Engineer: How does a small helical binder cover a greasy patch ringed by charged side chains? That is the problem posed by an ArnR1-like winged helix-turn-helix domain-containing protein from Archaeoglobus.

The target sequence is MRKSRMEIIFEILKNVEDGIGAKTRLMYASNLDWRNFSRYISFLEEEGFVVCSGDSYKLTEKGKLLLQKMREVAELFSSQAALKI

The starting binder is DDDDDDEVVKELRRLAKKYMKAKRKKDKKEAKKIFKKILKLIRKNIKVSKKFVRSLKKVSKDADGVLLVLLIEDLIDEVEDEADDDQ

Analyst: All structures and binding outcomes here are computed predictions, not lab measurements. The binder's fourth helix initially lays Val66, Leu67 and Leu70 against that patch, with acidic residues facing the target's Arg2 and Arg5. Each trial is compared with the parent sequence, the best design so far.

Engineer: What does D81E do, late in the fourth helix?

Analyst: Computed binding is about the same, so the parent sequence stays. Either acid forms a salt bridge with the target's Arg2.

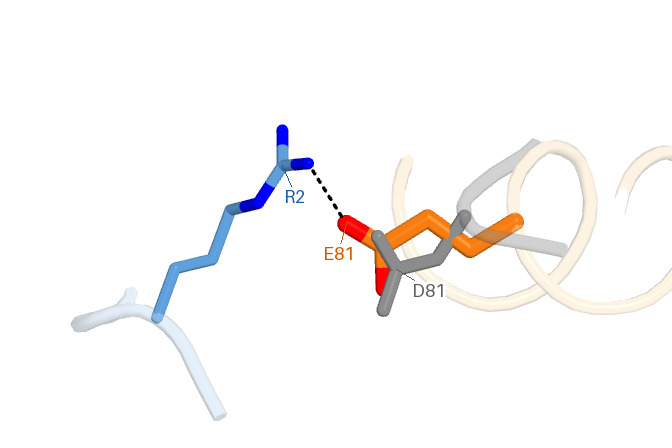
D81E beside Arg2, with the old side chain gray, the new one orange and target residues blue. The close-ups each come from a single predicted structure, whose polar contacts are dashed; the text counts only contacts that most of the models share.

Engineer: And S49K/G65P?

Analyst: The predicted effect is positive, and both are carried forward. Binder loop residue 49 trades a backbone hydrogen bond with the target's Ala82 for bonds to the backbones of Ser79 and Gln80. The binder's Asp64 also gains a salt bridge with the target's Lys62. Pro65 makes no steady contact but might stiffen the start of the fourth helix. Either substitution could be responsible.

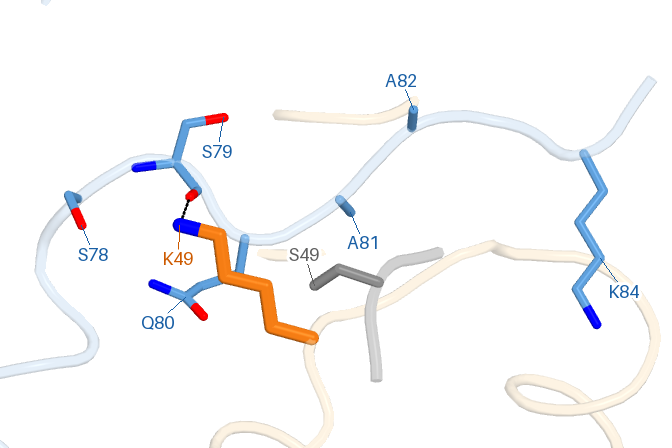
S49K with target residues Ser78 to Ala82 and Lys84.

Engineer: What about R24V, in the first helix?

Analyst: It is a poorer predicted binder and is dropped. Valine cannot replace arginine's salt bridge with the target's Glu47, which probably explains the decline. The binder's loop also loses backbone hydrogen bonds to the target's tail.

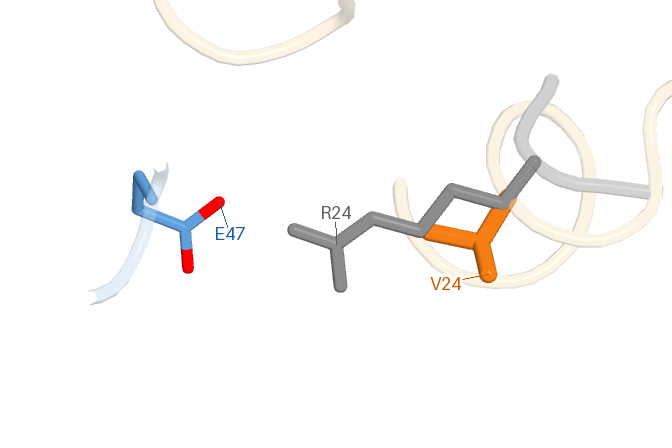
R24V near the target's Glu47.

Engineer: Does L70I, in the fourth helix, matter?

Analyst: Computed binding goes up, making this the parent sequence. Isoleucine keeps leucine's packing against the target's Met6 and Ile9 and adds Arg5. Branching closer to the backbone seems to suit this nonpolar spot.

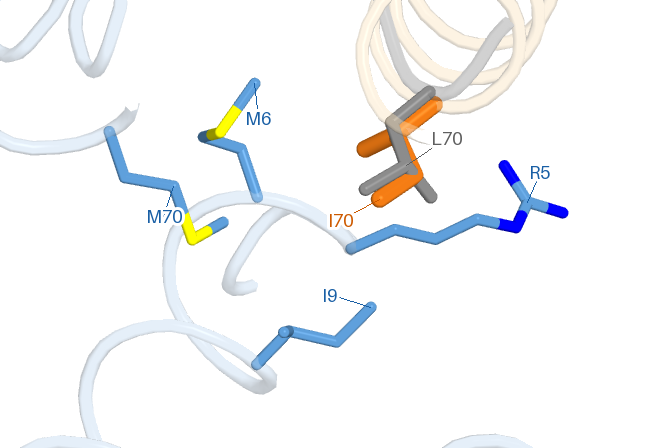
L70I among the target's Arg5, Met6, Ile9 and Met70.

Engineer: How does R24K/E73L fare?

Analyst: It is far less likely to bind, by the model, and is discarded. In the parent sequence, Arg24 pairs with the target's Glu47 and Glu73 lies against its Arg5. The variant has no reliable placement, so contacts cannot tell us which substitution is responsible.

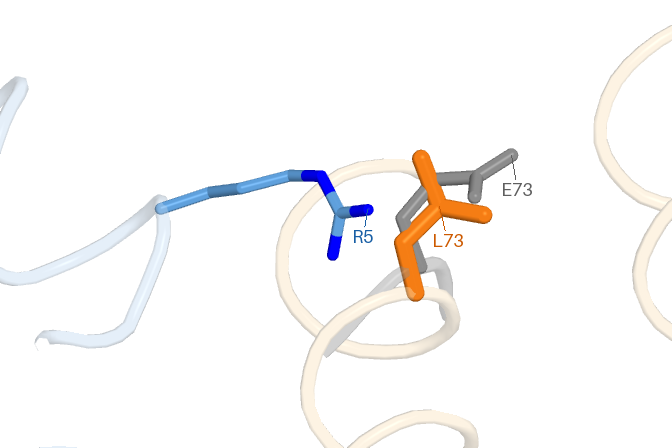
E73L beside the target's Arg5.

Engineer: What happens with D1S/K50P/S55V/V66T?

Analyst: This is a better predicted binder, and all four are kept. In the third helix, Ser55 only grazed the target's Val73 and Leu76, whereas Val55 packs against both and Phe77, a plausible hydrophobic gain. Binder Thr66 retains the target's Phe43 and Phe49 but loses Glu47. Ser1 and Pro50 make no lasting contact. The binder also shifts, so no single substitution earns the credit.

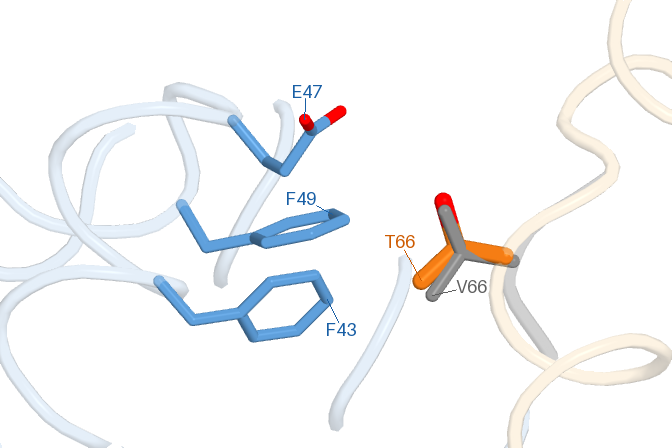
V66T with the target's Phe43, Glu47 and Phe49.

Engineer: And R24Q/D62E/E73S/D74S?

Analyst: The predicted effect is strongly negative, so none is kept. Gln24 loses the salt bridge to the target's Glu47. Ser74 lacks aspartate's hydrogen bonds to the backbone of the target's Arg5 and Met6. Binder Glu62 and Ser73 still touch the target's Lys69 and Arg5, respectively. The binder shifts, and the lost polar links are the likeliest causes.

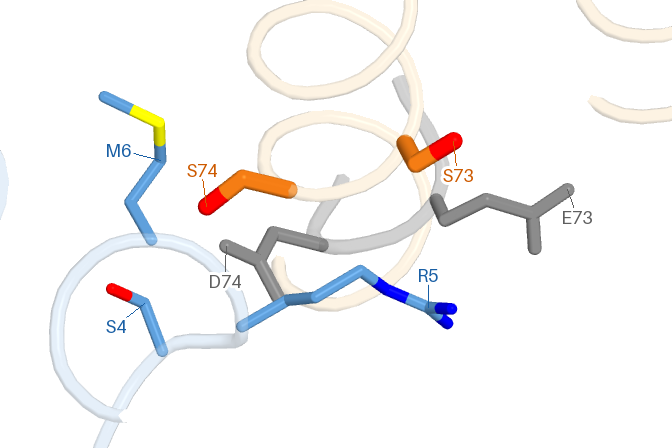
D74S/E73S beside the target's Ser4, Arg5 and Met6.

Engineer: What about D74E alone?

Analyst: Computed binding goes down sharply, and the parent sequence stays. Glutamate still bonds to the target's Met6 backbone and touches Leu83, but loses Arg5. Those backbone groups begin a helix, where exposed amides welcome a carboxylate. Aspartate apparently has the length to meet both, so charge alone is not enough.

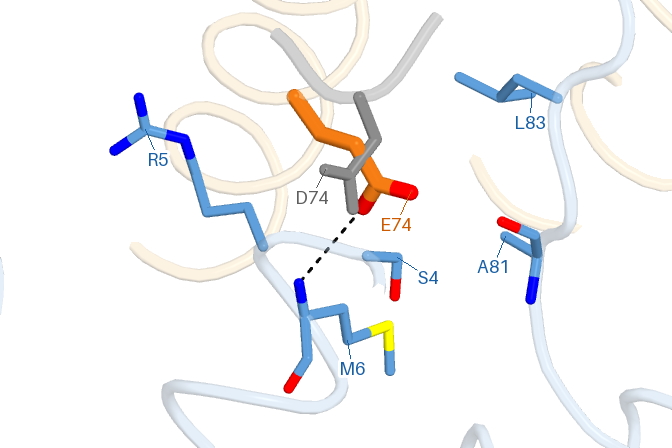
D74E with the target's Ser4, Arg5, Met6, Ala81 and Leu83.

Engineer: How about K49E/F52M/L67A/D81G?

Analyst: This is expected to reduce affinity greatly and is set aside. Binder Leu67 packed against the target's Met6, Lys69 and Met70, while alanine only brushes Met6 and Leu66. Glu49 loses the target's Ala81, Met52 packs more closely on its Phe77, and position 81 remains marginal. Lost hydrophobic bulk at 67 is a plausible cause, though it is not isolated.

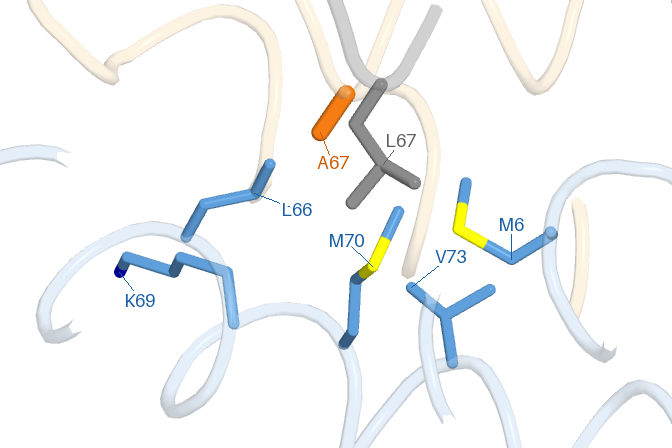
L67A among the target's Met6, Leu66, Lys69, Met70 and Val73.

Engineer: What does D62E do by itself, in the loop before the fourth helix?

Analyst: The predicted effect is neutral, and it is not adopted. Both acids pair with the target's Lys69, whose flexibility probably accommodates either length.

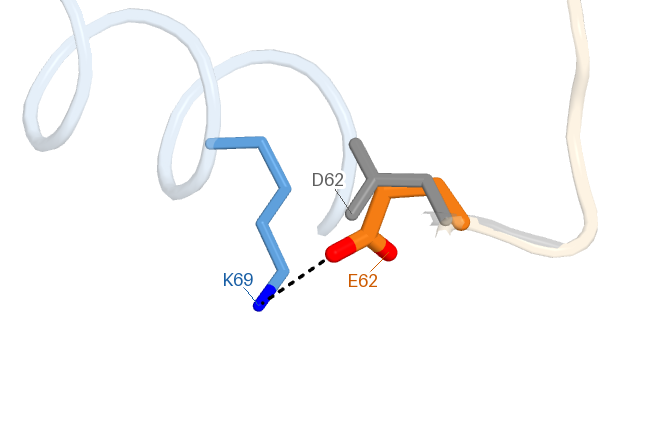
D62E beside the target's Lys69.

Engineer: And R24F/K51R/F52L/D77E?

Analyst: It is a much poorer predicted binder, so it is dropped. Phe24 gives up the salt bridge with the target's Glu47. Arg51 loses lysine's hydrogen bond to the target's Ser79 and most of its packing on Phe77. Leu52 stays peripheral, and Glu77 still pairs with the target's Arg5. The binder shifts, and the losses at 24 and 51 may both contribute.

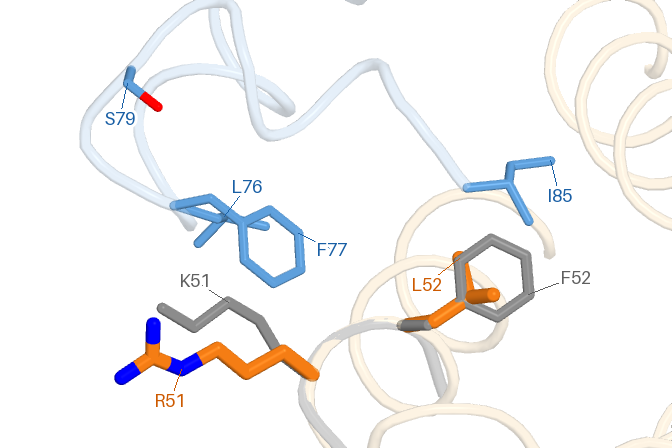
K51R/F52L near the target's Leu76, Phe77, Ser79 and Ile85.

Engineer: What about D62T?

Analyst: Computed binding hardly moves, and the parent sequence stands. Threonine loses the salt bridge and scarcely reaches the target's Lys69, suggesting that this pair contributes little.

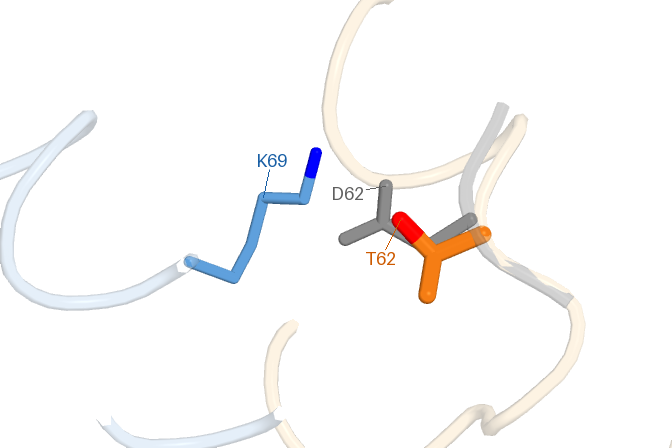
D62T near the target's Lys69.

Engineer: How does K51Y/D74V turn out?

Analyst: By the model, it is far less likely to bind, and it is discarded. No dependable complex emerges. Valine cannot make Asp74's hydrogen bonds to the target's backbone, which fits the earlier results there, but tyrosine could also disrupt Lys51's contacts with the target's Phe77 and Ser79.

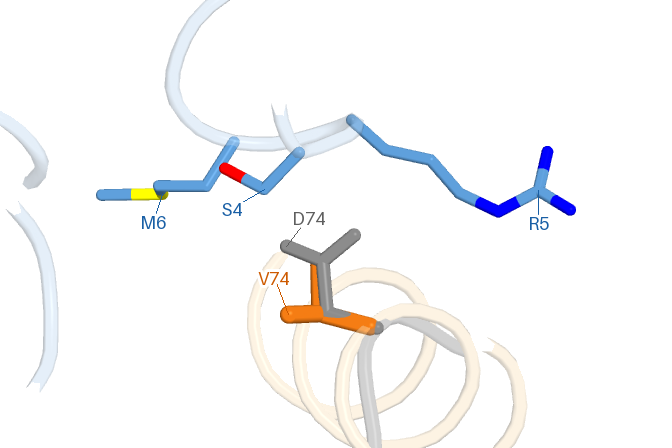
D74V laid onto the parent sequence's pose, beside the target's Ser4, Arg5 and Met6.

Engineer: And K49Y/D62N?

Analyst: The predicted effect is strongly negative, and neither is kept. Binder Lys49 touched the target's Ala81 and Asp62 paired with its Lys69, but the variant's placement is too uncertain to read. Since threonine is tolerated at 62, suspicion leans toward Tyr49, without proof.

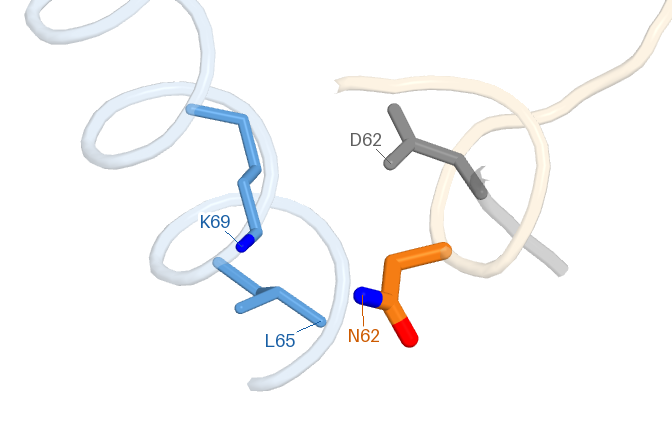
D62N near the target's Leu65 and Lys69.

Engineer: What does D81E do in the current parent sequence?

Analyst: Computed binding is again level, so aspartate stays. Glutamate turns a glancing contact with the target's Arg2 into a salt bridge, with no evident benefit.

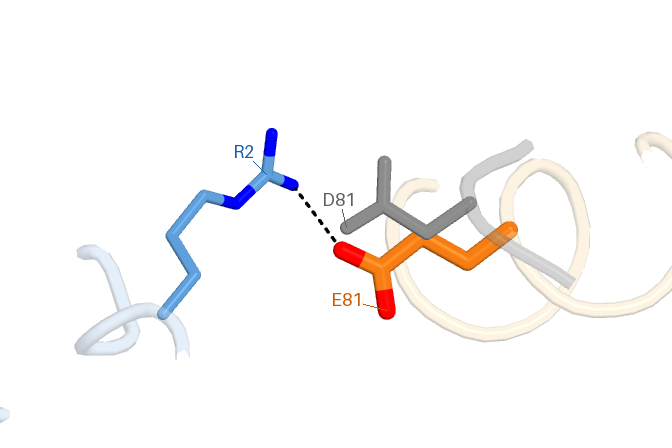
D81E beside the target's Arg2.

Engineer: How about R24K/D85A?

Analyst: The pair is expected to enhance affinity and is carried forward. Lys24 preserves the salt bridge with the target's Glu47, while binder position 85 has no steady contact before or after, so contacts do not explain the gain. Lysine's tolerance here points toward E73L in the earlier R24K/E73L result, although that parent sequence differed.

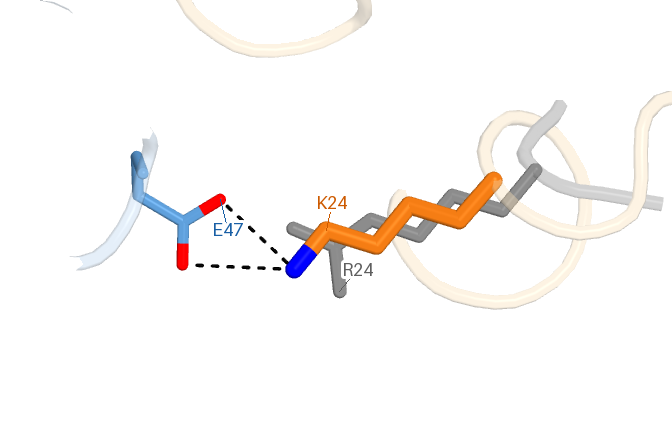
R24K with the target's Glu47.

Engineer: And E82I, late in the fourth helix?

Analyst: Predicted binding is essentially unchanged, and it is not retained. Isoleucine skims the target's Ile85, which glutamate did not, and binder Glu78 gains contact with the target's Leu83. These touches on the tail seem too peripheral to matter.

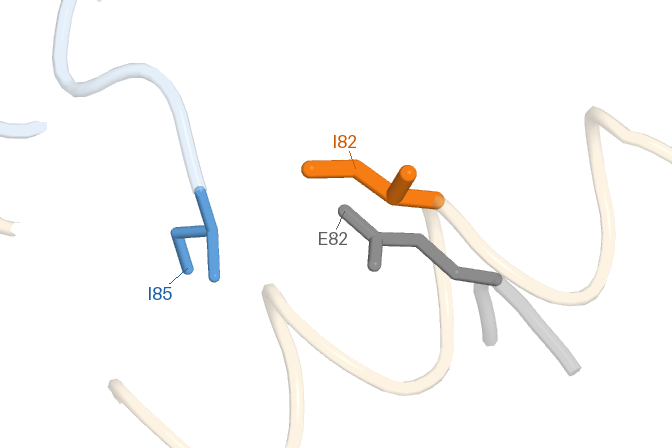
E82I near the target's Ile85.

Engineer: What about V8I/I46L?

Analyst: The predicted effect is negligible, leaving the parent sequence in place. These conservative swaps, in the first helix and a loop, have no steady target contact before or after.

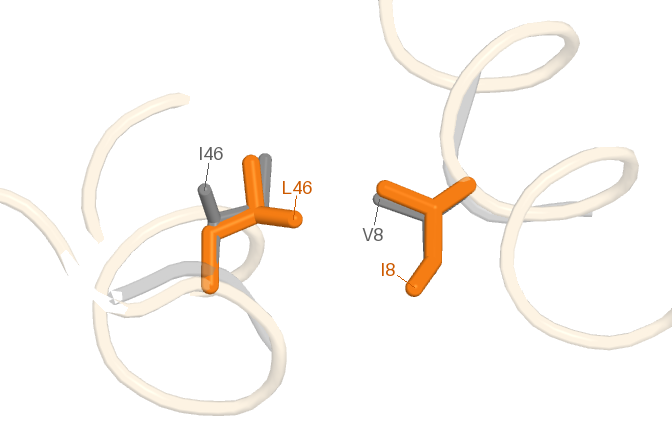
I46L/V8I, with no target residue close enough to draw.

Engineer: And I42R/L68F?

Analyst: Computed binding goes down steeply, and both are dropped. Neither position holds a target contact before or after, though binder Asp64 loses the target's Phe49. A new charge in the second helix or a bulky ring in the fourth may disturb the binder's own packing.

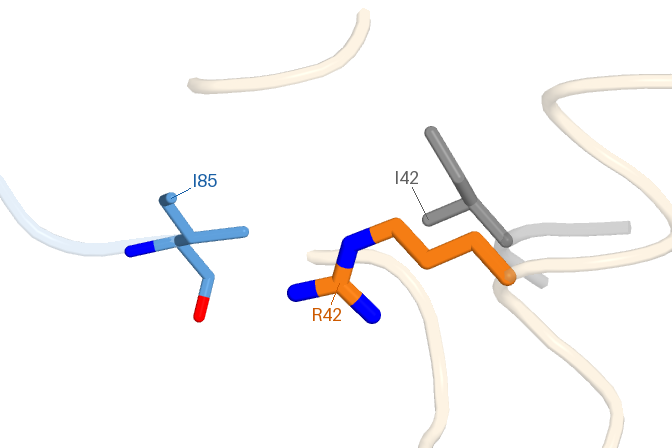
I42R with the target's Ile85.

Engineer: Which design is best overall?

Analyst: The one from the R24K/D85A trial, which also carries D1S/S49K/K50P/S55V/G65P/V66T/L70I. It is a far better predicted binder than the start, with a confidently modelled interface.

Its sequence is SDDDDDEVVKELRRLAKKYMKAKKKKDKKEAKKIFKKILKLIRKNIKVKPKFVRVLKKVSKDADPTLLVILIEDLIDEVEDEADADQ

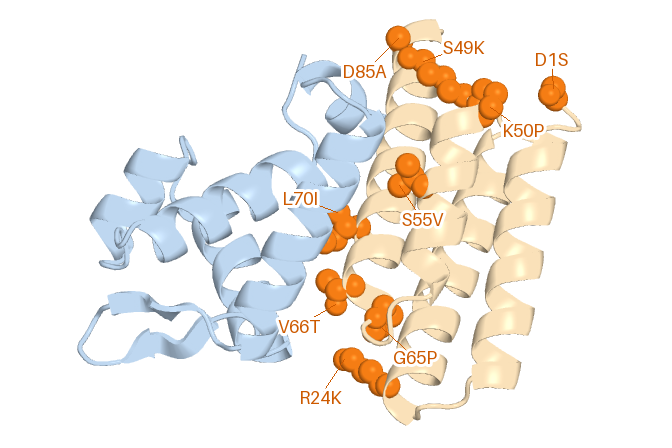
The final complex, target pale blue and binder pale orange, with side chains that differ from the start as orange spheres.

Engineer: So what does this target want from a binder?

Analyst: The predictions favor a mostly nonpolar center: binder Leu67 and Ile70 around the target's Met6, Val55 against its Val73, Leu76 and Phe77, and a small branched residue at 66 against its Phe43 and Phe49. Around that, they favor Asp74 bonding to the target's Arg5 and Met6 backbone, and a positive side chain at binder position 24 facing the target's Glu47. The best design also keeps Lys51 on the target's Phe77 and acids at 73 and 77 beside its Arg5, though none is tested alone. Binder positions 62 and 81 look forgiving. The predictions argue against lengthening or neutralizing Asp74, removing the charge at 24 and, less certainly, shrinking Leu67 or disturbing the hydrophobic residues within the binder's own fold.